Client: The target is the heme-degrading monooxygenase IsdG: MSVVKINAISVPEGAGPELEKRFAARKHAVDQEPGFEGFQLLRPTAGEDRYFVVTTWASEEDFQRWRDGRMPAAHAAEQGGRPAPVATGADLLEFEVVDLG

The starting minibinder is: SMSPEDRYYARELKRLNAMVQNLRILIIFSDKNDLAALKGYYRQFKAIKKRLEEIIAAGVPPELLKEAKRIKKAAENLMEDLEELIAKAKARQ

Predicted starting complex, target first:
Amino acid sequence: MSVVKINAISVPEGAGPELEKRFAARKHAVDQEPGFEGFQLLRPTAGEDRYFVVTTWASEEDFQRWRDGRMPAAHAAEQGGRPAPVATGADLLEFEVVDLG
Amino acid sequence: SMSPEDRYYARELKRLNAMVQNLRILIIFSDKNDLAALKGYYRQFKAIKKRLEEIIAAGVPPELLKEAKRIKKAAENLMEDLEELIAKAKARQ
């Protein structure tokens, strides 16, 4: 059963556009991981102030293997600016995708 | 059922896991030449690891102990990866 994991990231004032640029530059960074199904970066507009990094996995086991594994790309990294450090109080939201037929 | 103390530690482990996972995401999408950011992430993992060591020493129930050790190993693995990234960033300066 597919699962969805959401990292809720507090982004310092003014850092949003740079964060978006960095994610765009490396949007395929996780593509080669077994069971990875997709990636979205959600910009907050109302009701929530944090950015959401949404990843979809074919199974909980596939997510946990990636979660607990080493960094896959310890080699050549793309150049660019940096996102601000994550503030304390980070959240991870976890879901199963209901098969609606 | 869980005691209040066990529920407290369960919530702590959820927060620490989320911190580790958020840091992992930030590193994956980071500028690998930004030595200051990489060192900042490393310091955050050290603090997370220390807190996990305290939780493990507190004598939590087996399921929470297993989770604490998993998170600690994940943090330690990422710290090793960061050490390599930091060394490479220093060499490029």
């Amino acid at each position: 059963m597919s699962v969805v994991k959401i990292n809720a990231i507090s982004v310092p004032e003014g850092a949003g556009p740079e964060l978006e640029k960095r994610f765009a530059a490396r949007k395929h960074a996780v593509d080669q991981e077994p069971g990875f199904e997709g990636f979205q970066l959600l910009r907050p507009t109302a009701g929530e102030d944090r950015y959401f990094v949404v990843t979809t996995w074919a199974s909980e086991e596939d997510f946990q293997r990636w979660r607990d594994g080493r960094m896959p790309a310890a080699h050549a990294a793309e150049q660019g600016g940096r996102p601000a450090p994550v503030a304390t109080g980070a959240d991870l939201l976890e879901f199963e995708v209901v098969d609606l037929g | 059922s869980m005691s209040p103390e066990d529920r407290y530690y369960a919530r702590e482990l959820k927060r620490l896991n989320a911190m580790v996972q958020n840091l992992r995401i930030l590193i994956i999408f980071s500028d690998k030449n930004d030595l200051a950011a990489l060192k900042g992430y490393y310091r955050q993992f050290k603090a997370i690891k220390k807190r996990l060591e305290e939780i493990i020493a507190a004598g939590v129930p087996p399921e929470l102990l297993k989770e604490a050790k998993r998170i600690k190993k994940a943090a330690e693995n990422l710290m090793e990866d960061l050490e390599e990234l930091i060394a490479k960033a220093k060499a490029r300066q």

Consultant: All structures and binding outcomes here are model predictions, not measurements.

Client: What does R70E+L78V+D81W do?

Consultant: It is predicted to weaken binding, so the starting design remains the baseline. Binder Glu70 loses the salt bridge to target Asp68, and Val78 no longer reaches target Met71. Trp81 still touches Met71 but cannot form the aspartate's salt bridge to target Arg70.

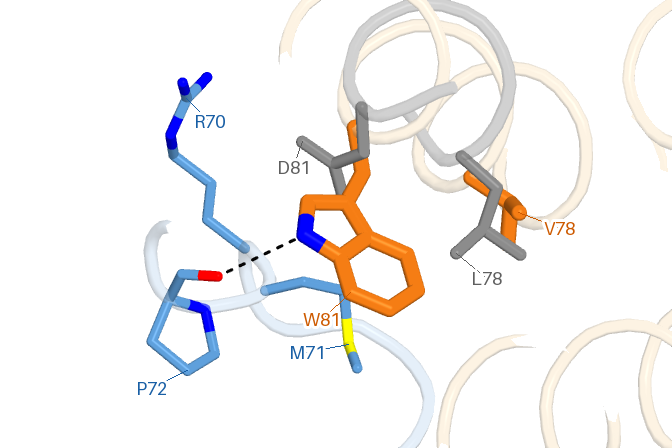
D81W and L78V beside target Arg70, Met71 and Pro72, with old side chains gray, new ones orange and target residues blue. These views use one predicted model apiece and draw its polar contacts as dashes; some don't hold up in repeat predictions, and the text doesn't count them.

Client: And M19V+N77I+E80S?

Consultant: That mutant is level by the score and isn't kept. Binder Val19 meets target Ala90. Ile77 and Ser80 give up polar bonds to target Arg70, but binder Glu84 gains a salt bridge there, perhaps compensating.

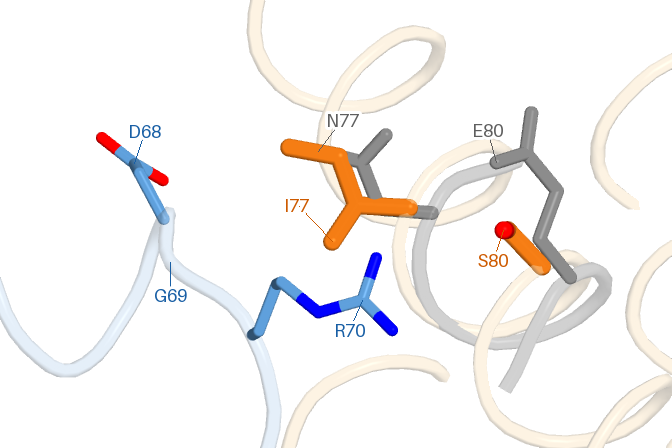
N77I and E80S near target Asp68, Gly69 and Arg70.

Client: What about D6N?

Consultant: No change is expected, and the baseline stays. Neither side chain makes lasting contact with the target.

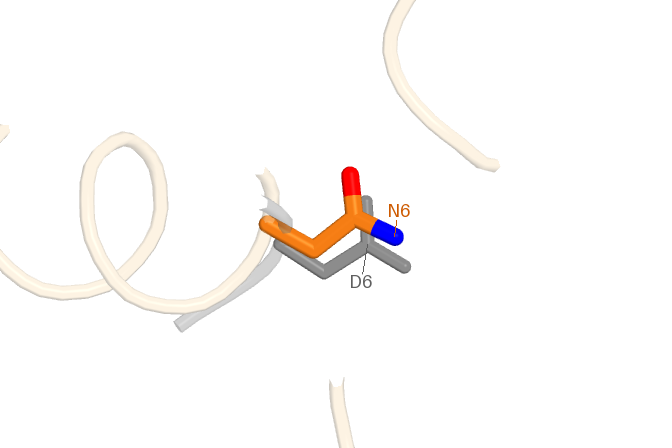
D6N, with no target residue close enough to draw.

Client: How does A18R+D81E fare?

Consultant: It is inferior by the score. Binder Arg18 gains a salt bridge to target Asp91, but Glu81 loses the one to target Arg70, and binder Asn22 loses its hydrogen bond to the target's Ala8 backbone.

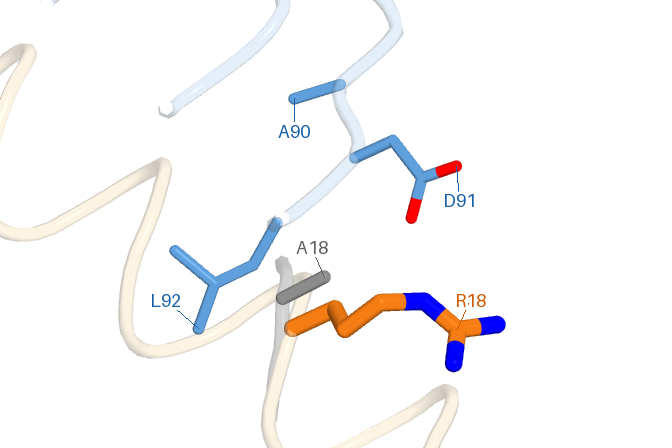
A18R beside target Ala90, Asp91 and Leu92.

Client: And R24F+I25H+I27F?

Consultant: Expect it to hurt badly. Originally, binder Arg24 holds target Trp66, Ile27 touches target Met71, and Ile25 nestles among target Asn7, Phe23, Val53 and Trp66. Polar histidine may suit that largely hydrophobic patch poorly, but the mutant cannot be placed reliably, so its contacts are unknown.

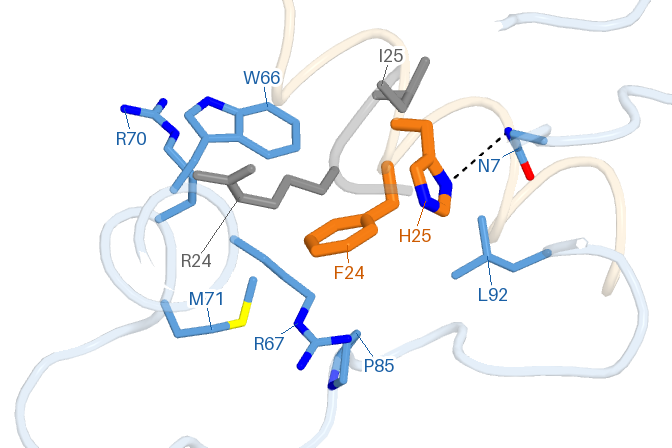
I25H and R24F with target residues including Asn7, Trp66 and Arg67.

Client: What comes of Q21Y+F29W?

Consultant: Predicted binding hardly moves, so neither is kept. Binder Tyr21 leaves target Arg67 for Asn7, Phe63, Trp66 and Leu92, while Trp29 adds target Val30. Hydrogen bonds lost by binder Asn22 and Ile28 may offset the extra packing.

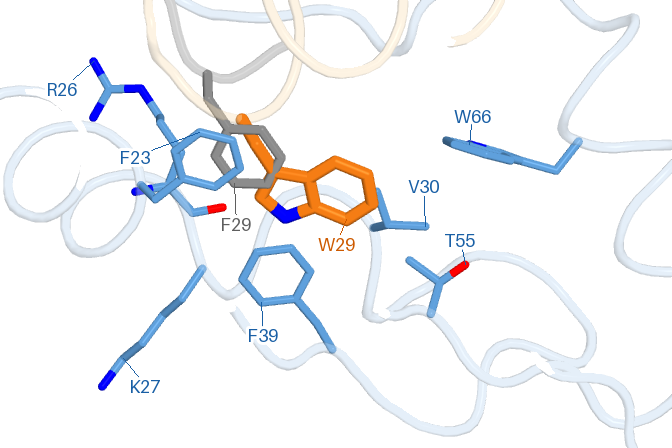
F29W among target Phe23, Arg26, Val30 and Phe39.

Client: And A37E+D81Y?

Consultant: This pair is predicted to strengthen binding and becomes the baseline. Binder Glu37 forms a salt bridge to target Arg22, where alanine had no stable contact. Tyr81 surrenders the bridge to target Arg70 but lays its ring against Met71 and Ala74. Either replacement could be responsible.

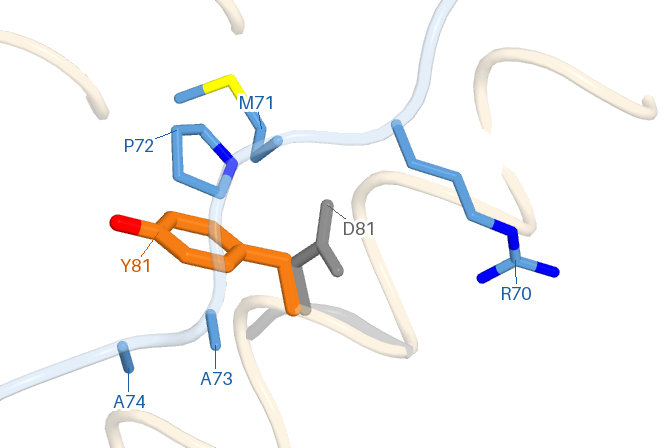
D81Y beside target Arg70, Met71 and Ala74.

Client: What does N77L do?

Consultant: It is superior by the score and is carried forward. Binder Asn77 only grazes target Asp68 and Arg70, whereas leucine rests against that arginine, probably exploiting the nonpolar stretch of its side chain.

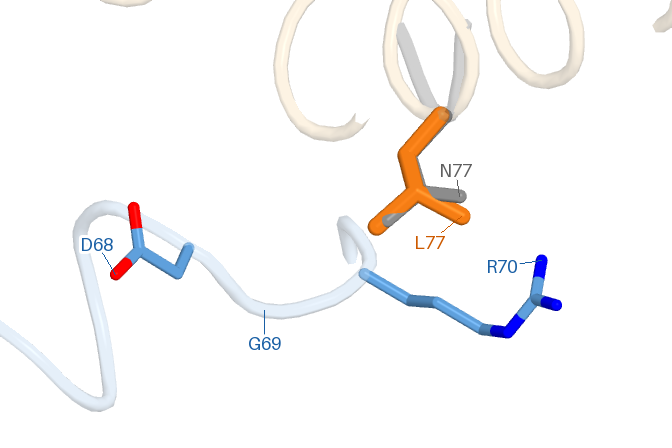
N77L near target Asp68, Gly69 and Arg70.

Client: How about I25F+L77Y+Y81D?

Consultant: Together they are expected to hurt. Binder Phe25 exchanges target Phe23 for Thr55 and Trp66, and Tyr77 adds target Gly69. Asp81 recovers the salt bridge to target Arg70 but loses Ala74. No single cause stands out.

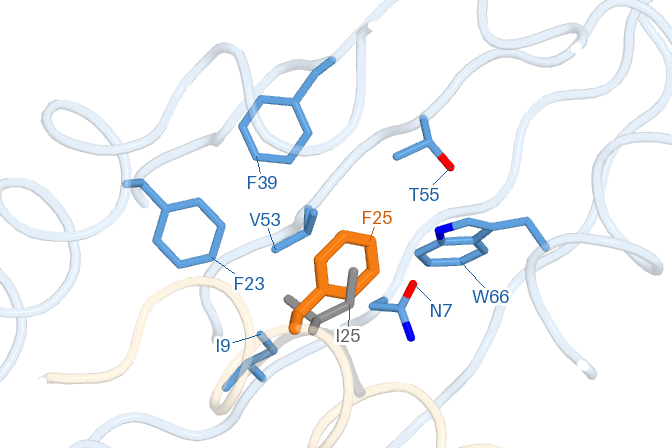
I25F among target Asn7, Phe23, Val53, Thr55 and Trp66.

Client: And N22K?

Consultant: Weaker binding is predicted. Binder Asn22 hydrogen-bonds to target Asn7 and the Ala8 backbone and touches Ala90. Lysine trades all that for a bond to the target's Ala87 backbone. The short amide, able to both donate and accept, seems the better fit.

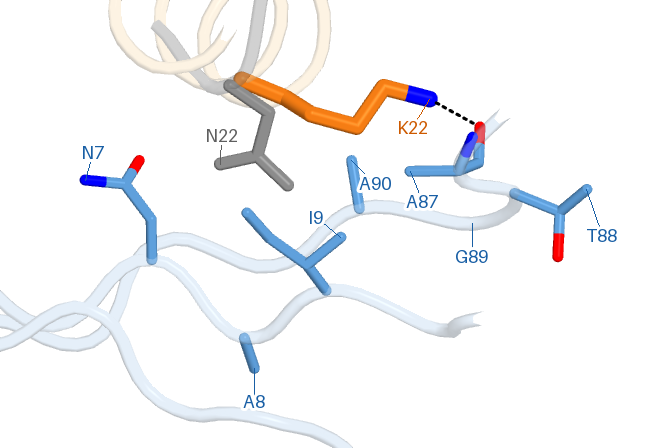
N22K near target Asn7, Ala8, Ala87 and Ala90.

Client: What about K88Y?

Consultant: It is inferior by the score. Binder Lys88 hydrogen-bonds to the target's Ala74 backbone, while tyrosine instead leans on Ala76 and Ala77. That packing apparently doesn't repay the lost bond.

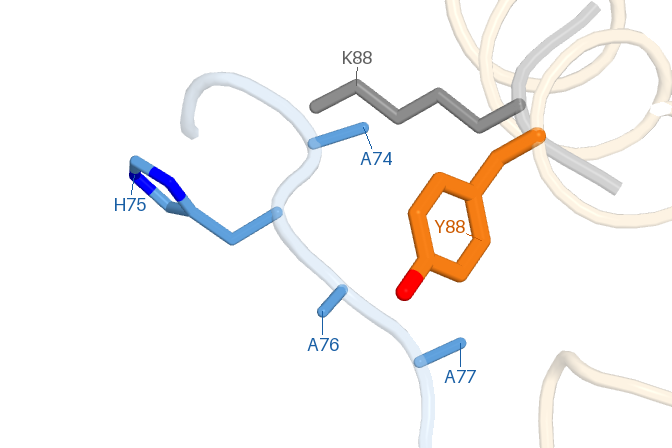
K88Y beside target Ala74, His75, Ala76 and Ala77.

Client: How does I28E+F29E+N33R fare?

Consultant: It is predicted to weaken binding greatly. Binder Glu29 gains a salt bridge to target Arg26 but loses Phe39, Glu28 sits against target Ala29 and Met71, and Arg33 loses the bond to the target's Glu78 backbone. Placing charges against hydrophobic residues is a plausible cost.

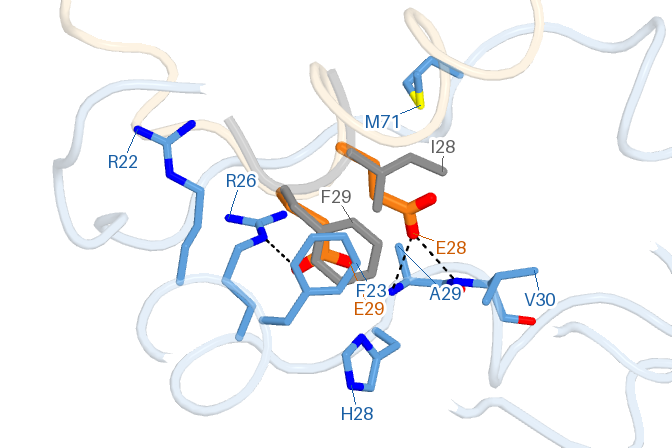
F29E and I28E near target Phe23, Arg26, Ala29 and Met71.

Client: And Q21L?

Consultant: It ties by the score and isn't adopted. Binder Leu21 moves from target Arg67 to Asn7, Phe63, Trp66 and Leu92, as tyrosine does. The contacts don't explain why this brings no gain.

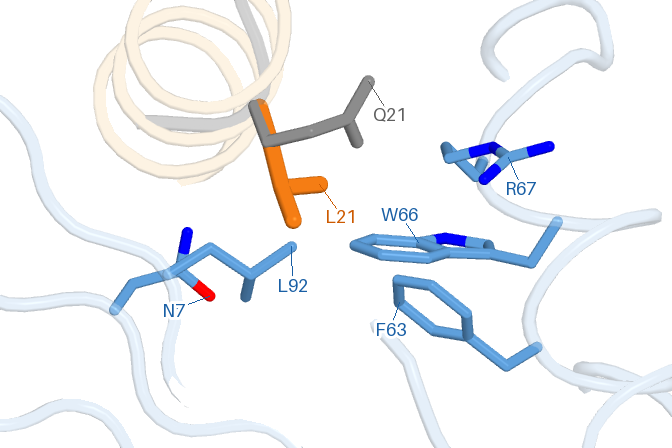
Q21L among target Asn7, Phe63, Trp66, Arg67 and Leu92.

Client: What comes of R70A+K88M?

Consultant: This mutant is far inferior by the score. Binder Arg70 lies against target Arg67 and pairs with Asp68, and alanine reaches neither. Met88 touches target Ala74 and His75 but lacks lysine's hydrogen bond.

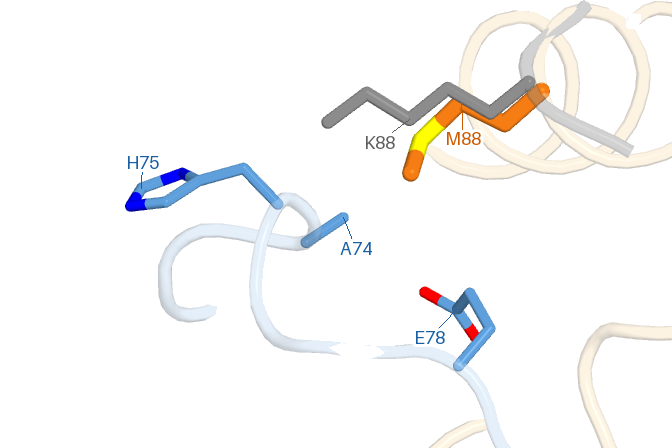
K88M near target Ala74, His75 and Glu78.

Client: And R70D alone?

Consultant: That is expected to hurt severely. Binder Asp70 loses both target Arg67 and Asp68. Arginine's reach and salt bridge apparently outweigh any repulsion from target Arg67.

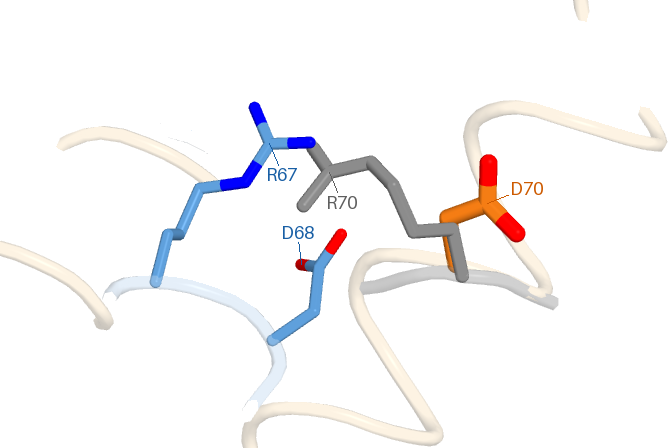
R70D beside target Arg67 and Asp68.

Client: What about R70Y+K88L?

Consultant: Binding is predicted to weaken. Binder Tyr70 touches and hydrogen-bonds to target Arg67 and Asp68, perhaps partly replacing arginine's salt bridge. Leu88 swaps the bond to target Ala74 for packing, and binder Glu80 loses its bridge to target Arg70.

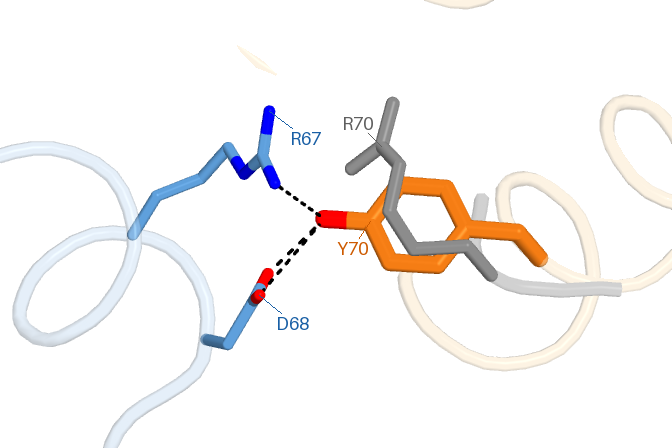
R70Y beside target Arg67 and Asp68.

Client: How does L77S+E80L do?

Consultant: By the score, it is much inferior. Binder Ser77 only brushes target Arg70, and Leu80 loses the salt bridge to it. Giving up both holds on that arginine probably explains the drop.

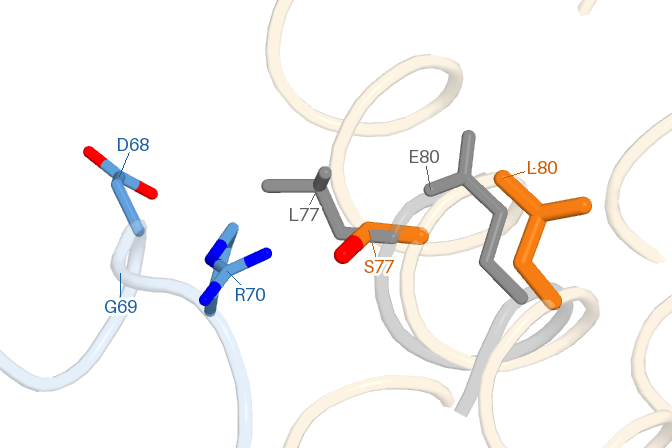
L77S and E80L near target Asp68, Gly69 and Arg70.

Client: And N33Y?

Consultant: It is expected to make little difference, so the baseline stands. Binder Tyr33 adds contact with target Ala77 and bonds to Glu78 backbone to backbone, which may make the side chain less important.

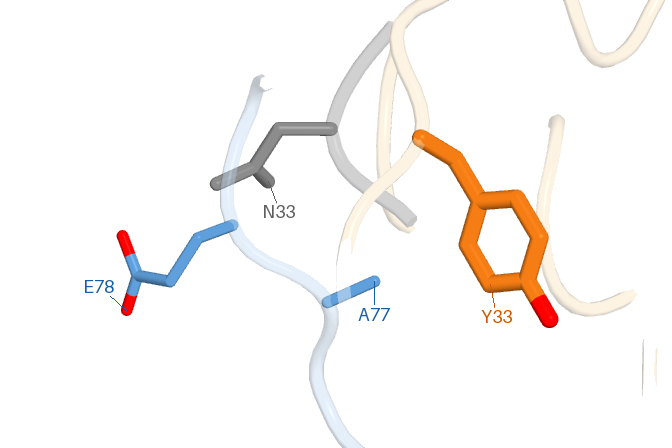
N33Y near target Ala77 and Glu78, with the old binder laid onto the new pose.

Client: What does Q21S+I28V+E37M do?

Consultant: It is expected to help and becomes the baseline. Binder Ser21 leaves target Arg67 to hydrogen-bond with Asn7. Val28 keeps target Met71 and bonds through its own backbone to target Arg26. Met37 trades its predecessor's salt bridge for packing along target Arg22, Arg82, Pro83 and Ala84, plus a backbone bond to Arg82. Their contributions can't be separated.

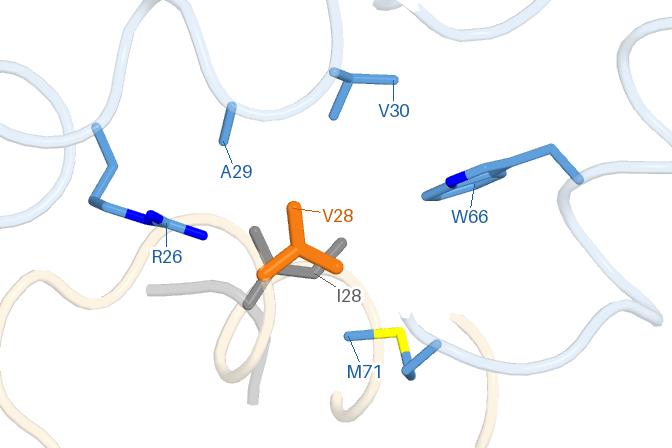
I28V among target Arg26, Ala29, Val30, Trp66 and Met71.

Client: Which design is best overall?

Consultant: The one carrying Q21S+I28V+A37M+N77L+D81Y, which is far superior to the start by the score and has a confidently predicted interface: SMSPEDRYYARELKRLNAMVSNLRILIVFSDKNDLAMLKGYYRQFKAIKKRLEEIIAAGVPPELLKEAKRIKKAAELLMEYLEELIAKAKARQ

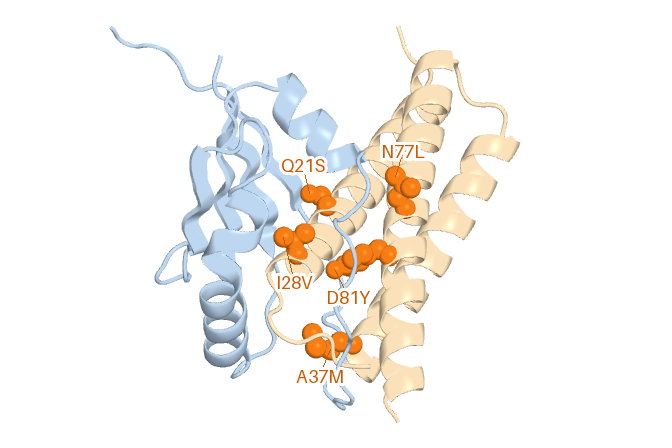
The final complex, with the target pale blue, the binder pale orange and side chains that differ from the start as orange spheres.

Client: So what does this target want from a binder?

Consultant: On the binder's first helix, the predictions favor the Asn22 amide against target Asn7 and Ala8, and hydrophobic residues at 25, 28 and 29 facing target Phe23, Phe39, Val53 and Met71. On the third helix, they favor binder Arg70 reaching target Asp68, Leu77 and Glu80 holding target Arg70, and Lys88 bonding to target Ala74. Binder Ser21, Met37 and Tyr81 also look suitable, though support for them, for Glu80 and for the hydrophobic trio comes only from combined replacements.

The predictions disfavor lysine at binder position 22, aspartate at 70 and tyrosine at 88 and, less certainly, acids at 28 and 29. Avoid sacrificing a well-placed hydrogen bond merely to add bulk.